Interviewer: The site mixes greasy side chains, such as Leu15 and Leu19, with charged ones, such as Glu54 and Arg56. How does an antibody cover the former while satisfying the latter? The target is an HTH deoR-type domain-containing protein from the Parcubacteria group.

Target sequence: MKANAAKQNRKQKKLEKILGLLNTKGKITNDEVEKLLHVSDATATRYLSALEKEGRIRQVGKTGAGVVYTKV

Starting antibody Fv: VH: QVQLEQSGAEVKKPGSSVKVSCKASGPSLSDLVISWVRQAPGQGLEWMGRIRVEDGEANYAQKFQGRVTFTADKSTATSYMELRSLKSEDTAVYYCARIYIPGLVYYFDVWGLGTTVTVSS VL: DIVMTQSPLSLPVIPGEPASISCRSSQSLLSFFGYTYLDWYLQKPGQSPQLLIYLVSKRFSGVPDRFSGSGSGTDFTLTISRVEAEDVGVYYCLQSLNEIRFTFGGGTKLEIK

Predicted starting complex, target first:
């Protein structure tokens, strides 16, 4: 109820920050998301994976070193 | 404010191709993303795919994969839709529409007037 | 692809009466973002489609407040509280869960009796 709505709102704001940074830079990395949001590598990866699964960003380059994300 | 101008009606024979243009004009045309949607006579709307004009990145609905190609000219803010190997079933009005993307939300806020393509022998 | 099913196909109404149009999706339209990506468009006779409602229930600029949207998950409804003659046309729902893959419903034709 209220707790779920507040949690979703905070997540939405974080995801909007990622998209905002991407609009500014054109490409972003996992490390940049970690810095932007002050979150763990695992959390940054989860957010980026969700954005990719739902068609907002795509991965460019191979997994690991050299991986960046761009807008679709 | 933003307007989408489409090329004129086309009459084509089966087996040929058609290329429809969609030129955007107005303020703030950065990051222009155009969808193509068609409507056969008496039928519903059918999404064909979309293209980002800045870099030409395109995505197609599965039904049209392999038969349609989207291209774009960033300098004129124009998108093109080419449909090949035309059949009578491709007779339709072809619309372009802008996808507006304010953050996490997006929708088709501006539509062209449509281009009638008639395929007949 | 996500299949969108609308009902009824045709809806004759008397001016001043309410109308409801149903849209059902083959899977949930609730995104990881917490939004539900279901939109409504109207195509008046001889015109291009125009946006009415986005994110289930949000009215687009200039849309009269007699139009409202509701629903969640896979079941959605567009309601017109008091139908006017200018409301005739074909109503389409659209799923926009994935920015690179959209699907329209089959349409509902609203007619004045």
């Amino acid at each position: 109820m209220k707790a779920n709505a507040a949690k979703q709102n905070r997540k939405q704001k974080k995801l909007e920050k990622i998209l905002g940074l991407l609009n500014t830079k054109g490409k972003i990395t996992n490390d940049e998301v970690e810095k932007l949001l002050h979150v763990s590598d695992a959390t940054a990866t989860r957010y980026l994976s969700a954005l990719e699964k739902e068609g907002r960003i795509r991965q460019v380059g191979k997994t690991g070193a050299g991986v960046v994300y761009t807008k679709v | 404010q933003v307007q989408l101008e489409q090329s004129g009606a086309e009459v084509k024979k089966p087996g040929s191709s058609v290329k429809v243009s969609c030129k955007a004009s107005g303020p703030s045309l950065s990051d222009l993303v155009i969808s193509w949607v068609r409507q056969a006579p008496g039928q519903g709307l059918e999404w064909m795919g979309r293209i980002r004009v800045e870099d030409g990145e395109a995505n197609y609905a599965q039904k049209f994969q392999g038969r349609v190609t989207f291209t774009a000219d960033k300098s004129t803010a124009t998108s093109y839709m080419e449909l090949r190997s035309l059949k009578s079933e491709d007779t339709a009005v072809y619309y372009c529409a802008r996808i507006y993307i304010p953050g996490l939300v997006y929708y088709f806020d501006v539509w062209g007037l449509g281009t009638t393509v008639t395929v007949s022998s | 692809d996500i299949v969108m099913t609308q009902s009824p196909l045709s809806l004759p109404v008397i001016p001043g009466e309410p109308a409801s149009i149903s849209c059902r999706s083959s899977q949930s339209l609730l995104s990881f973002f917490g939004y539900t990506y279901l939109d409504w468009y109207l195509q008046k006779p001889g015109q291009s489609p125009q946006l009415l409602i986005y994110l289930v229930s949000k009215r687009f600029s200039g849309v009269p407040d007699r139009f409202s949207g509701s629903g969640s998950g896979t079941d959605f409804t567009l309601t017109i509280s008091r139908v006017e003659a200018e409301d005739v046309g074909v109503y389409y729902c659209l799923q926009s869960l994935n920015e690179i893959r959209f699907t329209f419903g089959g349409g509902t034709k609203l007619e004045i009796k």

Designer: All structures and outcomes here are model predictions, not measurements. Antibody residues carry HC or LC, for heavy or light chain, and are numbered sequentially along each chain. Unprefixed residues belong to the target.

Interviewer: In CDR-L3, LC Glu99 lies against Arg56 and forms a salt bridge with it. What does LC p.Glu99Arg do?

Designer: It gives a far better predicted binder and becomes the best design so far. LC Arg99 packs against Gly55 and Arg56, and its backbone hydrogen-bonds to that of Glu54. The improved loop fit may outweigh having like charges close together.

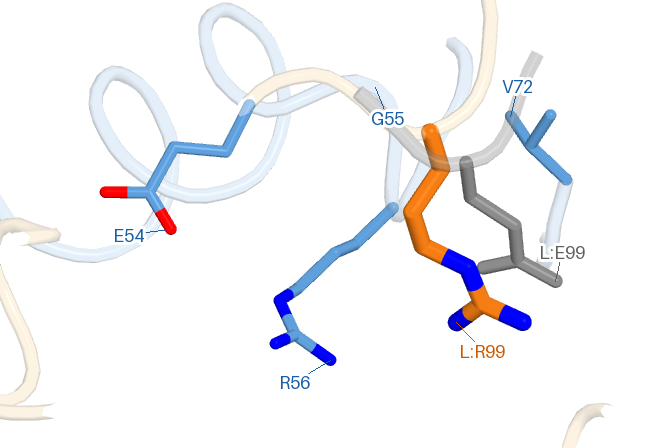
LC p.Glu99Arg beside Glu54, Gly55 and Arg56, with the old side chain gray, the new one orange and target residues blue. Throughout, dashed lines are the polar contacts of just the one model drawn; some don't hold up in repeat predictions, and the text doesn't count them.

Interviewer: What about adding LC p.Ser31Arg/p.Phe32Trp in CDR-L1? LC Ser31 grazes Glu54. LC Phe32 contacts Arg46, Tyr47 and Ala50, and its backbone hydrogen-bonds to Lys11 and Glu54.

Designer: This variant is expected to be a much weaker binder. LC Arg31 reaches Glu54, while LC Trp32 rests on Lys11, Leu15 and Ala50 without those backbone bonds. Extra bulk may displace the loop, though neither replacement is tested alone.

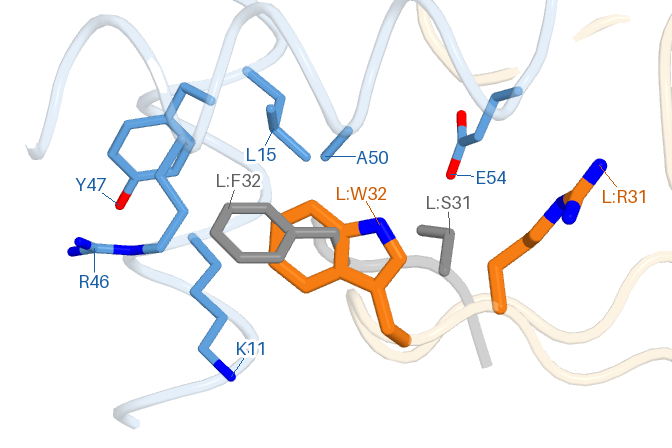
LC p.Ser31Arg/p.Phe32Trp with Lys11, Leu15, Tyr47, Ala50 and Glu54.

Interviewer: And LC p.Leu30Tyr/p.Leu97Gly? LC Leu30 leans on Gln8, and LC Leu97 only brushes Glu54.

Designer: The pair makes a poorer predicted binder. LC Tyr30 hydrogen-bonds to Gln8 and LC Gly97 stays marginal, but LC Phe32 loses Arg46 and Tyr47. Lost aromatic packing or glycine's flexibility could be responsible.

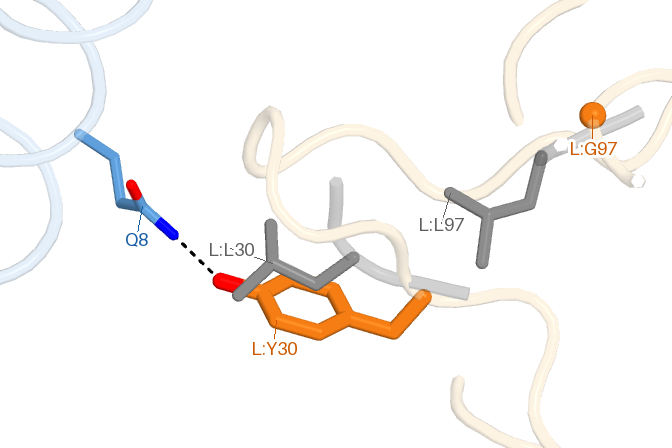
LC p.Leu30Tyr/p.Leu97Gly with Gln8.

Interviewer: HC Pro102, in CDR-H3, has no lasting target contact. How does HC p.Pro102Arg fare?

Designer: It is an equally good predicted binder, more or less, and is not kept. The arginine finds no steady partner either, which probably explains the indifference.

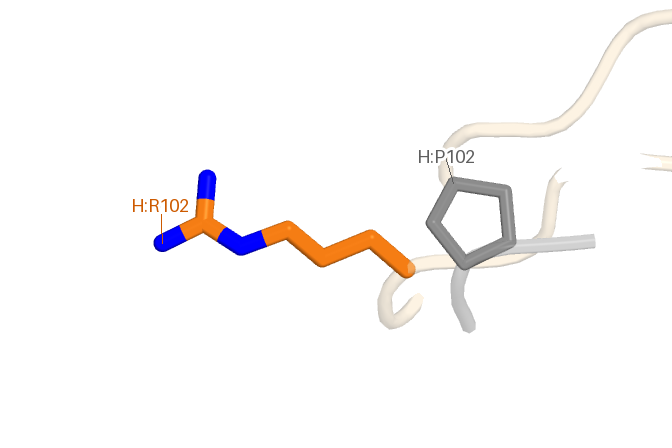
HC p.Pro102Arg, with no target residue near enough to draw.

Interviewer: LC Phe33 sits against Leu15, Tyr47, Ala50 and Leu51, with a backbone bond to Gln12. What happens with LC p.Phe33Leu?

Designer: We expect a weaker binder. The leucine touches Leu15 and Arg56, and its backbone bonds to Gln8 and Gln12, but it gives up Tyr47, Ala50 and Leu51. HC Gly103 also loses its backbone bond to Arg56. Leucine may shed hydrophobic contact without enough in return.

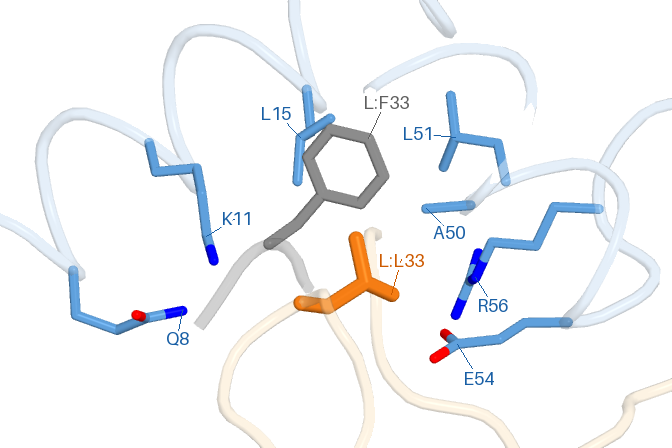
LC p.Phe33Leu with Gln8, Leu15, Ala50, Leu51 and Arg56.

Interviewer: Consider HC p.Tyr106Asn. In the best design so far, this CDR-H3 tyrosine just skims Glu54 and Arg56.

Designer: That is a better predicted binder, and the replacement is carried forward. HC Asn106 itself hardly meets Arg56, but LC Leu97 now packs against Glu54. Removing an underused ring may let the neighboring loop settle.

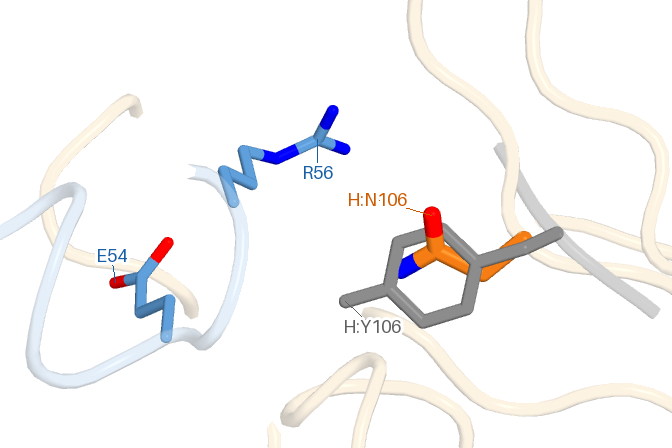
HC p.Tyr106Asn with Glu54 and Arg56.

Interviewer: LC Ile100, in CDR-L3, now makes only glancing contact with Gly55 and Val72. What comes of LC p.Ile100Phe?

Designer: A poorer predicted binder. The ring settles on Gly55, but HC Glu57 stops packing against Arg58, and LC Phe32 loses its backbone bond to Lys11. A large side chain here seems to disturb distant contacts.

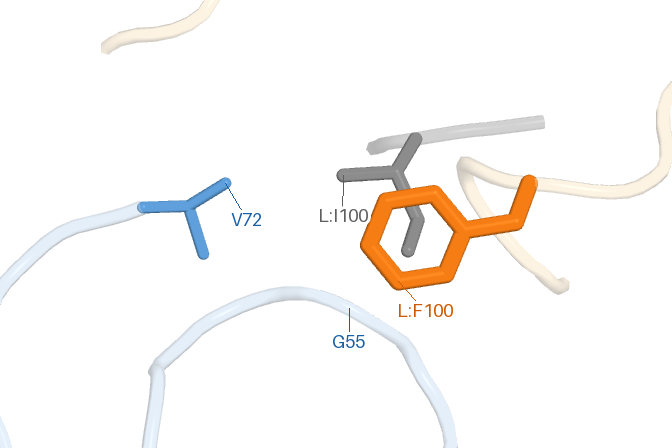
LC p.Ile100Phe with Gly55 and Val72.

Interviewer: And LC p.Ile100Tyr, at that same lightly engaged isoleucine?

Designer: It too is expected to be a weaker binder than the best design so far. Tyrosine also lies on Gly55, and the same contacts disappear. The shared pattern points to ring bulk, which a hydroxyl does not offset.

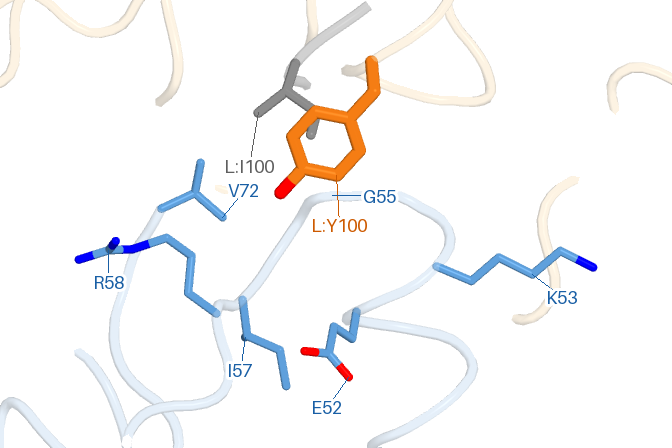
LC p.Ile100Tyr with Lys53, Gly55, Arg58 and Val72.

Interviewer: What of LC p.Phe33Val/p.Ile100Thr? That changes both the ring against Leu15, Tyr47, Ala50 and Leu51 and the isoleucine near Gly55 and Val72.

Designer: The combination is expected to be a stronger binder and becomes the best design so far. LC Val33 retains Leu15 and a backbone bond to Gln12, while LC Thr100 remains peripheral. LC Ser31 gains a hydrogen bond to Glu54, and HC Leu104 gains packing against Gln12 and Leu19. Compact side chains may let the loops reseat. Since leucine at LC 33 fares worse, smaller is not automatically better, and neither replacement can take sole credit.

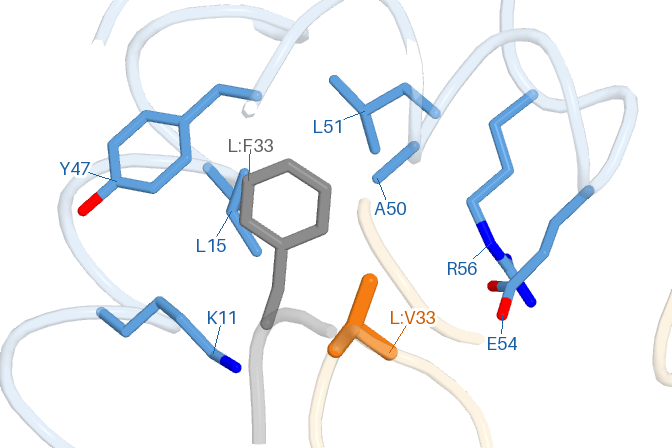
LC p.Phe33Val with Leu15, Tyr47, Ala50 and Leu51.

Interviewer: HC Phe108, in CDR-H3, makes no steady contact with the target. Does HC p.Phe108Leu matter?

Designer: The variant is expected to be about as strong a binder, so phenylalanine stays. Leucine likewise sits clear of the target, and the exchange appears tolerated.

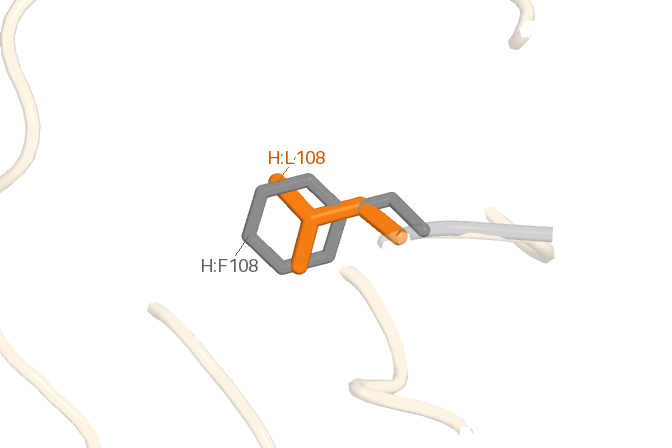
HC p.Phe108Leu, with no target residue within drawing range.

Interviewer: Take HC p.Arg50Lys/LC p.Tyr35Ile. HC Arg50, in CDR-H2, rests on Val72, and LC Tyr35 on Gln12.

Designer: Together they give a far poorer predicted binder. LC Ile35 still meets Gln12, but HC Lys50 scarcely reaches Val72. The bonds from LC Ser31 to Glu54 and from the LC Leu97 backbone to Arg56 vanish. Both original side chains may help position the loops, but their contributions are entangled.

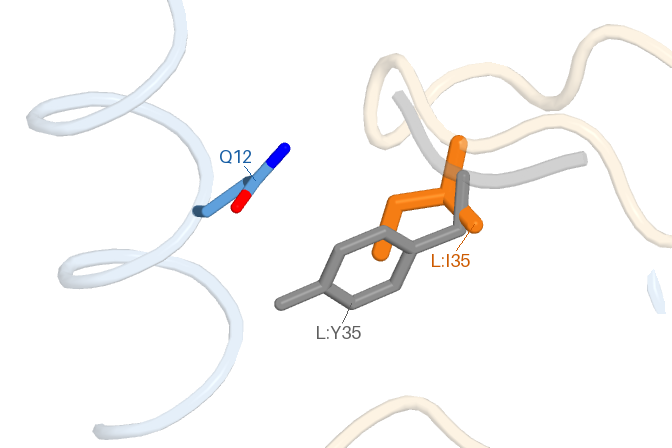
LC p.Tyr35Ile with Gln12.

Interviewer: What if only that arginine against Val72 changes, through HC p.Arg50Met?

Designer: The result is a poorer predicted binder. Methionine, like lysine, hardly touches Val72, and other contacts hold. Arginine's reach and flat guanidinium group may matter, since neither substitute maintains the packing.

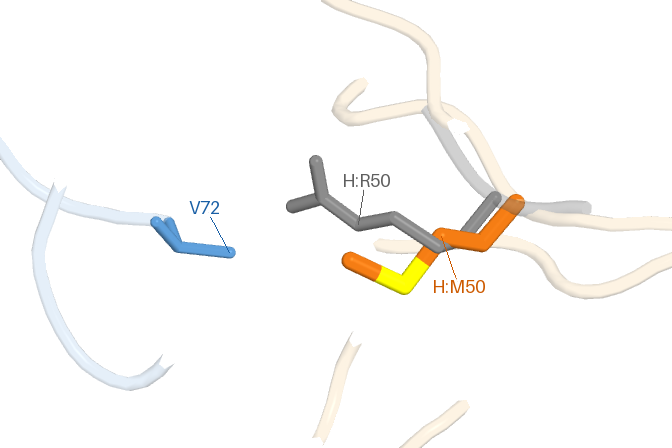
HC p.Arg50Met with Val72.

Interviewer: How about LC p.Val33Ile/p.Tyr37Trp? LC Val33 touches Leu15 and bonds through its backbone to Gln12. LC Tyr37 both packs against Arg56 and hydrogen-bonds to it.

Designer: This is expected to be a far weaker binder. LC Ile33 adds Leu51 but loses the Gln12 bond. LC Trp37 still lies against Arg56 without bonding to it, and the LC Ser31 bond to Glu54 goes too. Added hydrophobic bulk apparently cannot repay those polar losses, whichever replacement drives them.

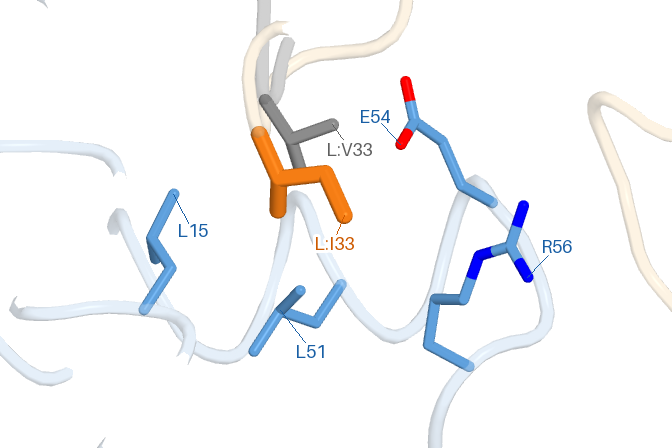
LC p.Val33Ile with Leu15, Leu51, Glu54 and Arg56.

Interviewer: HC Ala58, in CDR-H2, has no regular partner on the target. What does HC p.Ala58Thr bring?

Designer: A comparable predicted binder, so alanine remains. Threonine makes no steady contact either, presumably leaving the interface undisturbed.

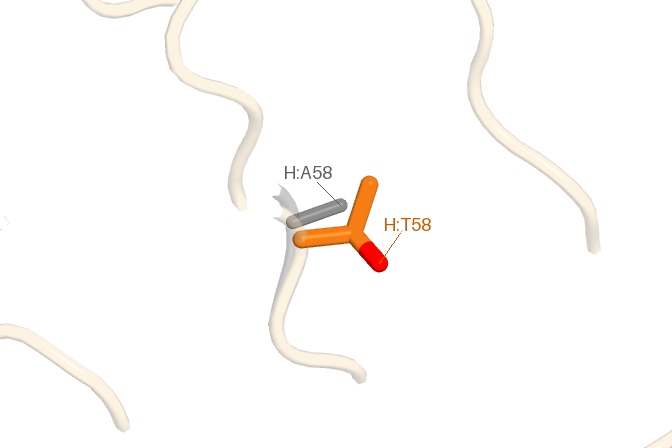
HC p.Ala58Thr, with no target residue close enough to show.

Interviewer: And HC p.Leu104Ala/p.Asn106Asp? HC Leu104 covers Gln12, Glu16 and Leu19, while HC Asn106 sits at the fringe of Arg56.

Designer: The pair is expected to be a weaker binder. HC Asp106 forms a salt bridge with Arg56, but HC Ala104 barely reaches the helix, and LC Tyr37 loses its Arg56 bond. Lost leucine packing may outweigh the charge pair, or aspartate may compete with the tyrosine.

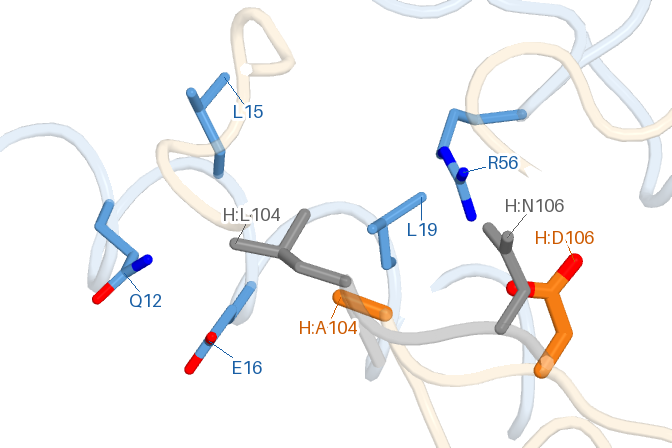
HC p.Leu104Ala/p.Asn106Asp with Gln12, Glu16, Leu19 and Arg56.

Interviewer: Which design comes out best overall?

Designer: The one carrying HC p.Tyr106Asn and LC p.Phe33Val/p.Glu99Arg/p.Ile100Thr. It is a far better predicted binder than the start, with a confidently modelled interface.

Its sequence is: VH: QVQLEQSGAEVKKPGSSVKVSCKASGPSLSDLVISWVRQAPGQGLEWMGRIRVEDGEANYAQKFQGRVTFTADKSTATSYMELRSLKSEDTAVYYCARIYIPGLVNYFDVWGLGTTVTVSS VL: DIVMTQSPLSLPVIPGEPASISCRSSQSLLSFVGYTYLDWYLQKPGQSPQLLIYLVSKRFSGVPDRFSGSGSGTDFTLTISRVEAEDVGVYYCLQSLNRTRFTFGGGTKLEIK

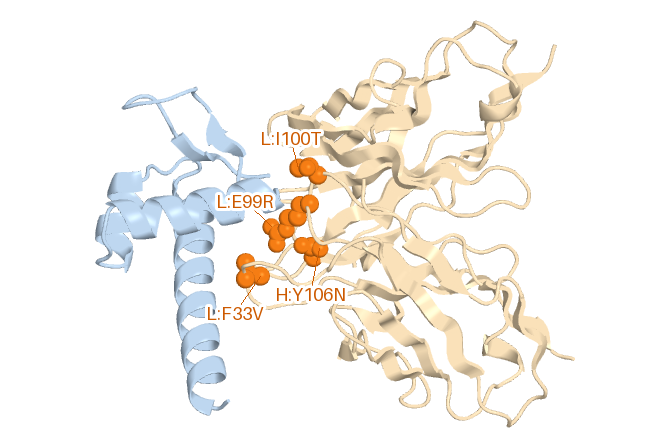
The final complex, with the target pale blue, the binder pale orange and side chains that differ from the start as orange spheres.

Interviewer: So what does this target want from a binder?

Designer: The predictions favor hydrophobic cover on the helices: LC Phe32 against Lys11, Leu15, Tyr47 and Ala50, LC Val33 on Leu15, and HC Leu104 along Gln12, Glu16 and Leu19. Around Glu54 and Arg56, they favor hydrogen bonds from the hydroxyls of LC Ser31 and LC Tyr37, together with arginine at LC 99. HC Arg50 holds Val72, while the acidic HC Asp31 and HC Glu57 pair with Lys71 and Arg58.

They also favor a small neutral side chain at HC 106, and threonine at LC 100 when paired with valine at LC 33. They disfavor rings at LC 100, leucine at LC 33, methionine at HC 50, and combinations that add bulk to CDR-L1 at the cost of hydrogen bonds. A salt bridge to Arg56 is no guarantee of stronger predicted binding, so it should not come at the expense of the surrounding fit.